Mutations in a minibinder against elongation factor Ts

The target is elongation factor Ts from the Parcubacteria group: MNIEAIKKIRELTSASISEIKKALEASKGDEKTAIDILKKKGSEIIGKKNARSAREGIIDVYIHADGKIGVMVELLCETDFVARNSDFKSLAHDLAMHIAAFAPKDIEELKGQEFLKNSSLSVKDAIGEAIAKFGENIILNRFCYLNLKND

The starting minibinder has the sequence: MSYRGYRRFEVRVRVEEDANFDKRRLNRALSPFGVRVEGVSGRDLVLIVYLEDDPDISDEVLQFRAKTAVDILLQYMGYKIERISARRRR

The predicted pose of the binder on its target:
């Protein structure tokens, strides 16, 4: 349990072994609580550094229709901790799928579209929720959309 | 939403497995994206997609976009599509 729990939490949070052990002690061994503690600590550190530009992030890709549609999206954040987070990566991928589905002309149209993952939110609102969740500035910076000679 | 200035595309879908489609639930999920469920029967769906009538974009291109939007939306909802086709609806 201890070694396996530490390995699992490290894979989910990318936290150091020392931080994971402290979180497990504070949570009295509860893995879910320990993960929440580690995420909250990351957000608190990041909030103190709001003034920094968003120069971390990921590029993600979505290919559809047997390679006839390709999308690449650039999603920025402030720290490598958030850039490596699985929820952040999932947001980037969901945005790439959204772009493939709805073919927005530019970032402004994209932000105004109802989000594929949750149609009660615009894409802009979904980014706002991610900013609140991670405590970092997050920028949907640019994307490209290609289709194979069908426009 | 007003449909003036829109082109309509009928998208017919057959899913790989019997799905017990609930037309009301599907309409609620799809209507925010400009997609209306016209009919459900067994493994088959008939959908109507409304896309902005941009005069610089051909029917062929908008038809492909309608088909793609439905494909991705249904895949996201957990359906595996066996067959999908689209045509302009006037």
């Amino acid at each position: 349990m201890n070694i396996e729990a530490i390995k699992k939490i490290r894979e989910l949070t990318s936290a150091s072994i020392s931080e994971i052990k402290k979180a497990l002690e504070a949570s009295k061994g509860d893995e879910k609580t320990a993960i929440d503690i580690l995420k909250k600590k990351g957000s608190e550190i990041i909030g103190k550094k709001n003034a920094r530009s968003a120069r971390e992030g990921i590029i993600d890709v979505y290919i559809h229709a047997d390679g006839k549609i390709g999308v690449m999206v650039e999603l920025l954040c402030e720290t490598d901790f958030v850039a490596r987070n699985s929820d952040f990566k999932s947001l980037a991928h969901d945005l790439a799928m959204h772009i493939a589905a709805f073919a927005p002309k530019d970032i402004e149209e994209l932000k105004g579209q109802e989000f594929l993952k949750n149609s009660s939110l615009s894409v802009k609102d979904a980014i706002g929720e991610a900013i609140a969740k991670f405590g970092e500035n997050i920028i949907l910076n640019r994307f490209c959309y290609l289709n194979l000679k069908n426009d | 939403m007003s449909y003036r200035g829109y082109r309509r595309f009928e998208v017919r879908v057959r899913v790989e497995e019997d799905a017990n489609f609930d037309k009301r639930r599907l309409n609620r999920a799809l209507s925010p994206f400009g997609v209306r469920v016209e009919g459900v029967s067994g493994r088959d769906l008939v959908l109507i997609v409304y896309l902005e009538d941009d005069p610089d974009i051909s029917d062929e291109v908008l038809q492909f976009r309608a088909k793609t939007a439905v494909d991705i939306l249904l895949q996201y909802m957990g359906y595996k599509i066996e067959r999908i086709s689209a045509r302009r609806r006037r």

All structures and binding outcomes described here are predictions, and none has been measured.

The first candidate mutates alanine 69 to tyrosine, isoleucine 72 to threonine and leucine 73 to isoleucine, and is predicted to bind far more loosely than the starting design. These residues of the binder's second helix originally cover target His64, Ala100, Ala101, Phe102 and Leu116. The candidate cannot be placed with confidence, perhaps because this largely nonpolar patch is sensitive to shape.

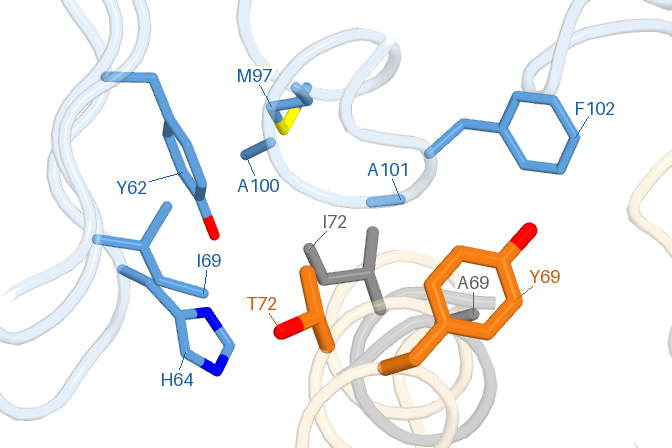
Isoleucine 72 to threonine and alanine 69 to tyrosine near target His64, Ala101 and Phe102, with old side chains gray, new ones orange and target residues blue. Each close-up shows one of several predicted models, with close polar atoms joined by dashes; some don't hold up in repeat predictions, and the text doesn't count them.

Mutating phenylalanine 64 to tryptophan, arginine 65 to lysine and leucine 73 to valine, all in that helix, seems unfavorable to predicted binding. Trp64 keeps target Ile69 and adds Lys149, and Val73 retains the leucine's partners. However, Lys65 only grazes target Ala103, where arginine rested, and binder Asp71 loses its packing against target His64.

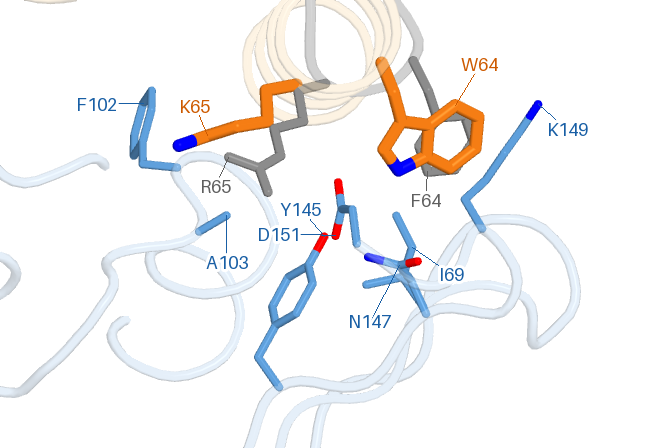
Phenylalanine 64 to tryptophan and arginine 65 to lysine beside target Ile69, Ala103 and Lys149.

With phenylalanine 33 to tyrosine, valine 61 to leucine and aspartate 71 to leucine, the modelled association deteriorates sharply, leaving no reliable pose. Phe33, in the binder's first helix, lay against target Phe102 and the loop from Glu114 to Ser119, while Val61 hardly met the target. Leucine cannot reproduce the hydrogen bond from Asp71 to target His64, which is one possible cause.

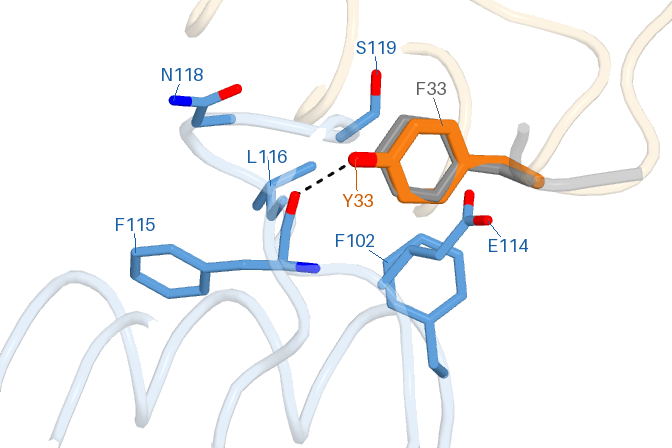
Phenylalanine 33 to tyrosine among target Phe102, Glu114, Leu116 and Ser119.

Predicted binding after mutating arginine 65 to phenylalanine and isoleucine 72 to glutamine is far weaker, and the binder's placement is uncertain. Arg65 had touched target Ala103. A polar amide at position 72 plausibly suits target Ala100 and Ala101 poorly, although neither mutation is tested alone.

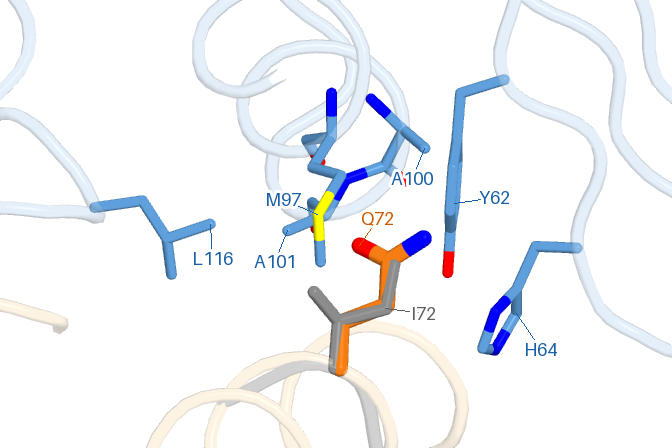
Isoleucine 72 to glutamine, laid onto the earlier pose, near target His64, Ala100 and Ala101.

Leucine 73 to proline is likely a major setback, with no dependable complex predicted. Proline lacks the amide hydrogen that a helix needs, so it probably distorts the second helix while removing the leucine's contact with target Phe102 and Leu116.

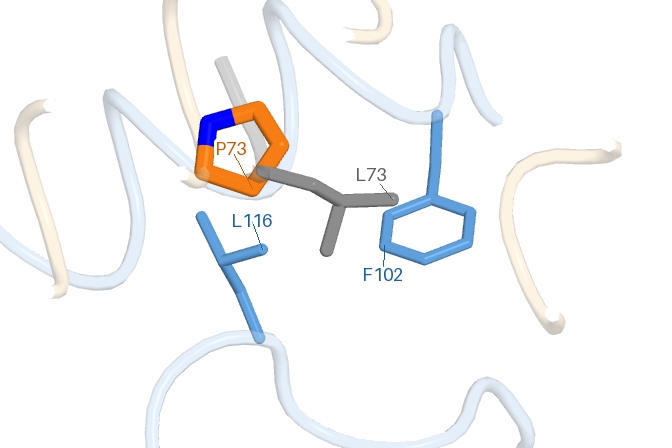
Leucine 73 to proline beside target Phe102 and Leu116.

The candidate combining phenylalanine 33 to leucine, glutamine 75 to asparagine and tyrosine 76 to methionine is expected to bind more loosely. Leu33 no longer reaches target Phe115 or Leu116, Asn75 loses a faint contact with target Tyr62 and His64, and binder Ala69 and Leu73 leave target Phe102. These losses apparently outweigh the gains, which include Met76 reaching target Met97.

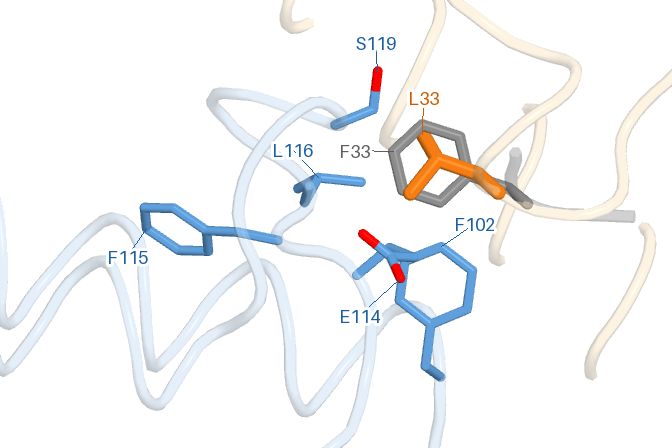
Phenylalanine 33 to leucine near target Phe102, Phe115 and Leu116.

Mutating proline 32 to arginine and glutamine 75 to threonine appears highly unfavorable to predicted binding. In the first helix, Arg32 keeps the proline's contact with target Ser119, hydrogen-bonds to its backbone and forms a salt bridge with target Glu114. Thr75 makes no lasting contact, and binder Tyr76 loses target Leu116. The contacts hardly explain so large a decline.

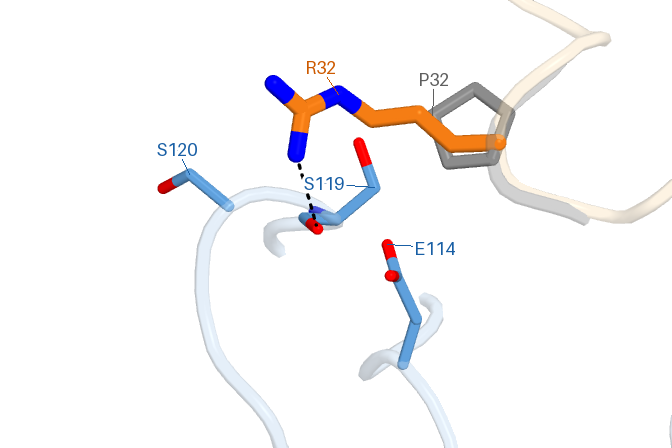
Proline 32 to arginine beside target Glu114 and Ser119.

With aspartate 71 to lysine, the computed association worsens greatly and no convincing pose emerges. This isolated mutation suggests that target His64 prefers a short hydrogen-bond acceptor to a long, positively charged side chain.

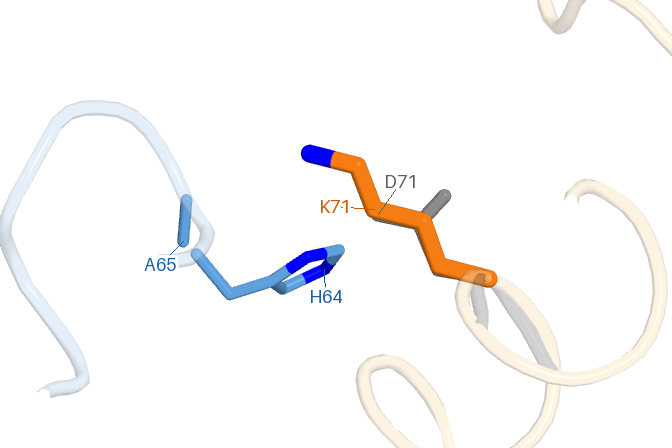
Aspartate 71 to lysine, laid onto the earlier pose, near target His64 and Ala65.

After phenylalanine 33 to methionine and arginine 65 to serine, predicted binding falls steeply. Both interface helices are altered, one facing target Phe102 and the Ser119 loop, the other target Ala103. Without a trustworthy pose, the loss cannot be assigned to either.

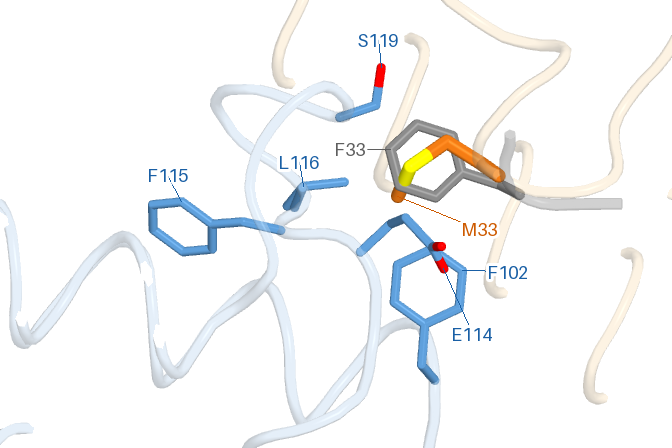
Phenylalanine 33 to methionine near target Phe102, Leu116 and Ser119.

Methionine 1 to arginine, together with glutamate 52 to lysine, is likely an improvement in predicted binding, and this candidate becomes the working design. Neither position, at the binder's amino terminus and in its third strand, touches the target consistently before or after. The added positive charge might complement nearby acidic residues, but the contacts offer no explanation.

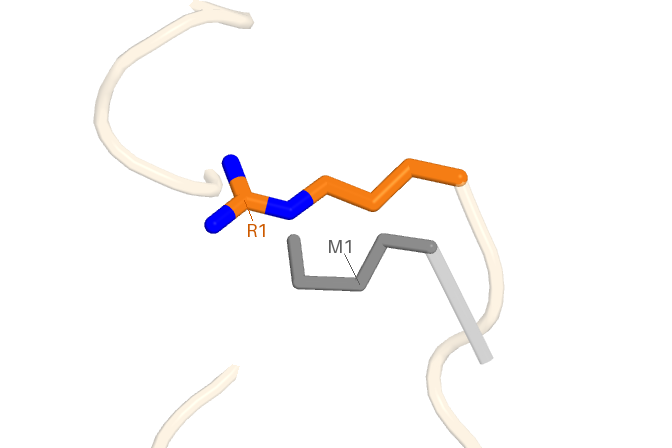
Methionine 1 to arginine, with no target residue close enough to be drawn.

With valine 15 to leucine, arginine 65 to serine and threonine 68 to isoleucine, the binder is predicted to bind far more loosely than the working design. Position 15, in the first strand, stays out of contact. Ile68 keeps target Ile69 and adds His64, but binder Asp71 loses its packing on that histidine, possibly through crowding, and the short Ser65 gives up target Ala103.

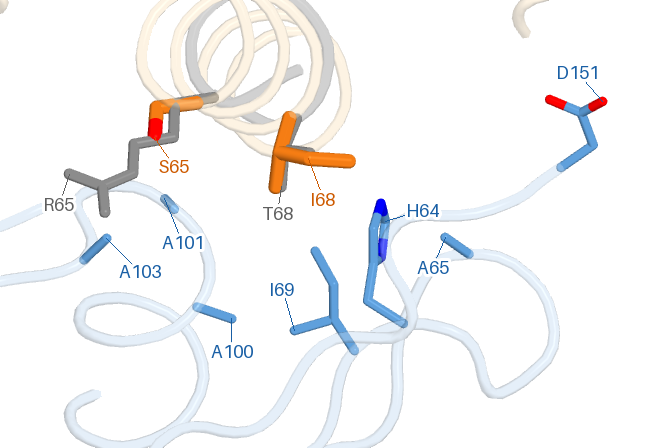
Threonine 68 to isoleucine and arginine 65 to serine near target His64, Ile69 and Ala103.

Phenylalanine 33 to alanine seems favorable to predicted binding and is carried forward. The ring's extensive contacts shrink to a light touch on target Leu116, Lys117 and Ser119, and the pose shifts. Binder Phe64 loses its packing against target Ile69 and Asn147, and Pro32 against Ser119, but Arg1 now hydrogen-bonds to target Ser119 and lies against Ser120. Removing the ring presumably permits a better seating, which the bulkier tyrosine, leucine and methionine may not allow.

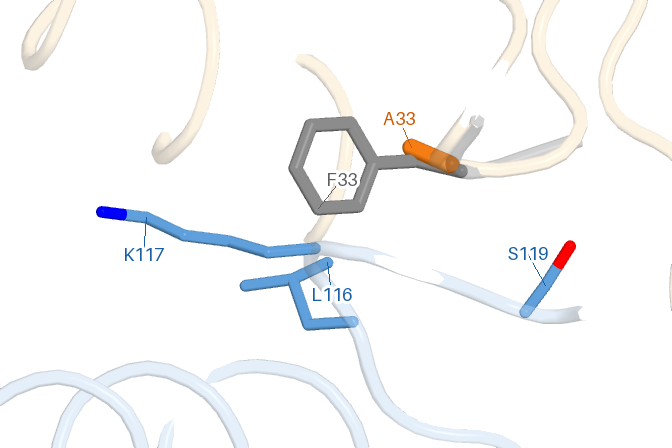
Phenylalanine 33 to alanine, with the old binder laid onto the new pose, near target Leu116, Lys117 and Ser119.

With tyrosine 6 to arginine and aspartate 71 to valine, the modelled association deteriorates. In the first strand, Arg6 replaces the tyrosine's hydrogen bond and packing at target Glu114 with a salt bridge, while binder Arg1 loses part of its hold on target Ser119 and Ser120. Val71 touches target His64 but cannot hydrogen-bond to it, again suggesting that an acceptor matters there.

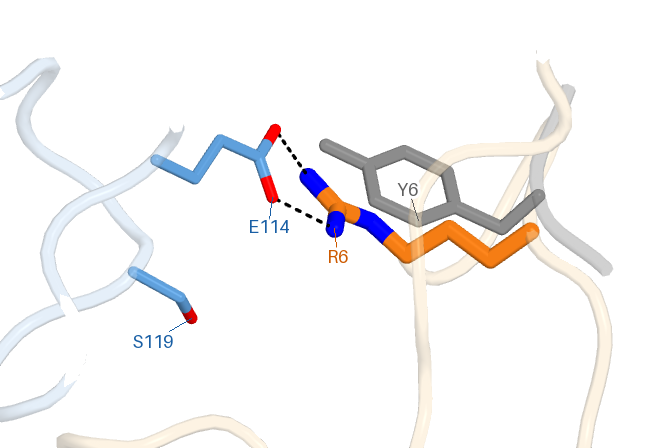
Tyrosine 6 to arginine beside target Glu114 and Ser119.

Following phenylalanine 64 to leucine and arginine 65 to lysine, predicted binding drops markedly and the pose is unresolved. In the shifted working design, Phe64 touches target Asp151, while Arg65 rests against target Phe102, hydrogen-bonds to its backbone and forms a salt bridge with target Glu109. Lysine, with a single charged amino group, may be unable to serve both partners.

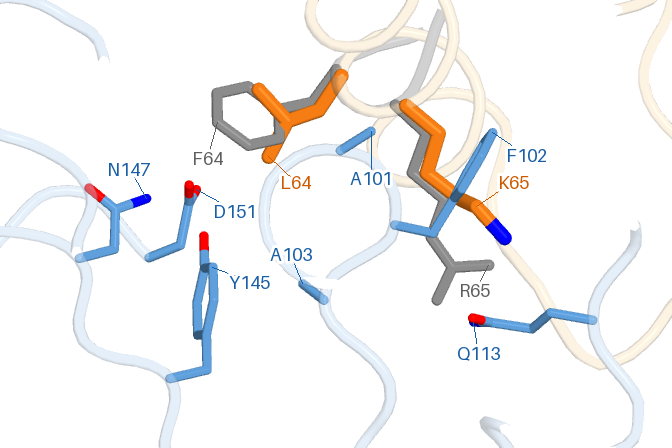
Arginine 65 to lysine and phenylalanine 64 to leucine, laid onto the earlier pose, near target Phe102, Ala103 and Asp151.

Proline 32 to glutamate is likely neutral for predicted binding, and proline stays. The main-chain hydrogen bond with target Ser119 persists. Another backbone bond to that serine and a contact from binder Ala69 to target Phe102 appear without evident benefit.

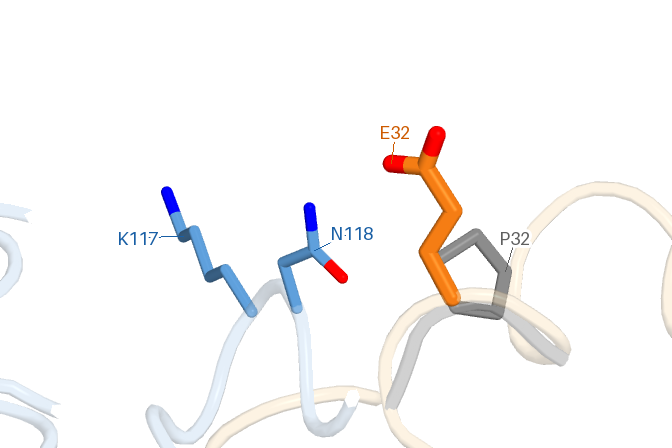
Proline 32 to glutamate near target Lys117 and Asn118.

The candidate with tyrosine 6 to histidine, alanine 69 to serine and glutamine 75 to glutamate is predicted to bind more tightly and becomes the working design. His6 preserves the hydrogen bond and packing at target Glu114, and Ser69, like alanine, only skims the target. Gln75 merely leaned on target His64, whereas Glu75 also hydrogen-bonds to it and to target Tyr62. This carboxylate is the most plausible contributor, though it is not tested alone.

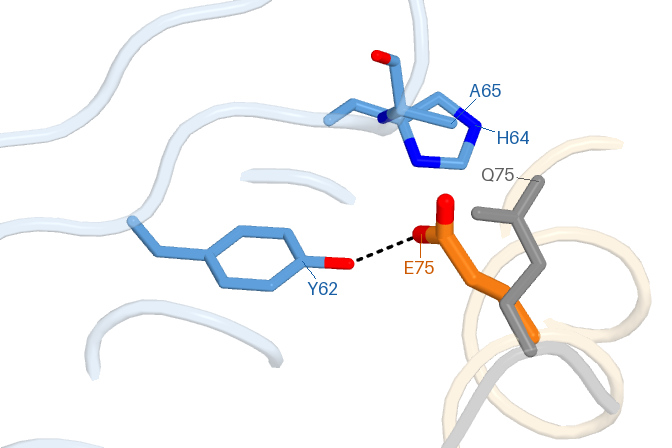
Glutamine 75 to glutamate beside target Tyr62 and His64.

Mutating phenylalanine 64 to methionine and arginine 65 to glutamine seems strongly unfavorable to predicted binding. Position 64 is marginal before and after. The neutral Gln65 touches target Ala103 but forfeits arginine's links to target Phe102 and Glu109, a probable cause, and binder Gly34 loses a backbone hydrogen bond to target Ser119.

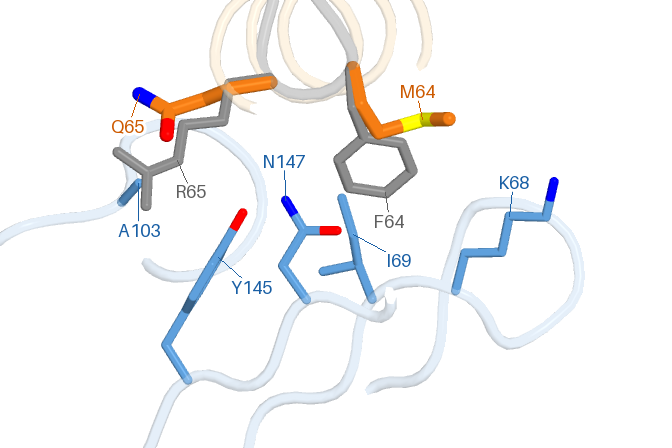
Arginine 65 to glutamine and phenylalanine 64 to methionine, with the old binder laid onto the new pose, near target Ile69, Ala103 and Asn147.

With arginine 1 to tyrosine, phenylalanine 64 to tyrosine and arginine 65 to lysine, the computed association weakens. Tyr64 gains a hydrogen bond to target Asn147, and Lys65 retains target Phe102 but loses Glu109. Tyr1 gives up all of arginine's contacts with target Glu114, Ser119 and Ser120. The new bond apparently cannot offset these losses.

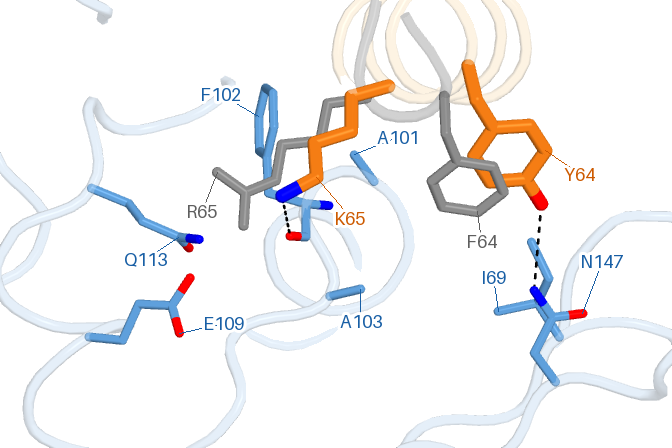
Arginine 65 to lysine and phenylalanine 64 to tyrosine near target Phe102, Glu109 and Asn147.

The best design overall carries Arg1, His6, Ala33, Lys52, Ser69 and Glu75, and is predicted to bind far better than the start, with a confidently modelled interface. Its sequence is: RSYRGHRRFEVRVRVEEDANFDKRRLNRALSPAGVRVEGVSGRDLVLIVYLKDDPDISDEVLQFRAKTSVDILLEYMGYKIERISARRRR

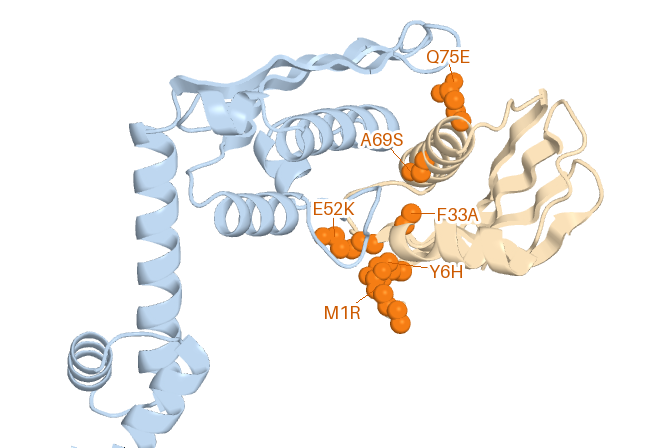
The final complex, with the target pale blue, the binder pale orange and side chains that differ from the start as orange spheres.

Against this target, the predictions favor an intact second helix with a nonpolar center: binder Ile72 against target Met97, Ala100 and Ala101, and Leu73 against target Leu116, with Tyr76 alongside at target Met97 and Lys117. They favor carboxylates at binder positions 71 and 75 to hydrogen-bond with target His64, the latter also reaching Tyr62. Arginine is preferred at position 65, linking target Phe102 and Glu109, although every replacement there came with other mutations. Binder Arg1, His6 and Lys52 gather around target Glu114, and a small residue at position 33 suits the pose in which Arg1 and the neighboring binder backbone hold target Ser119.

The predictions disfavor proline at position 73 and lysine at 71. Less certainly, they disfavor nonpolar residues at 71, polar residues at 72 and bulk at 33, and they do not reward a new salt bridge or hydrogen bond when established contacts are lost along with it.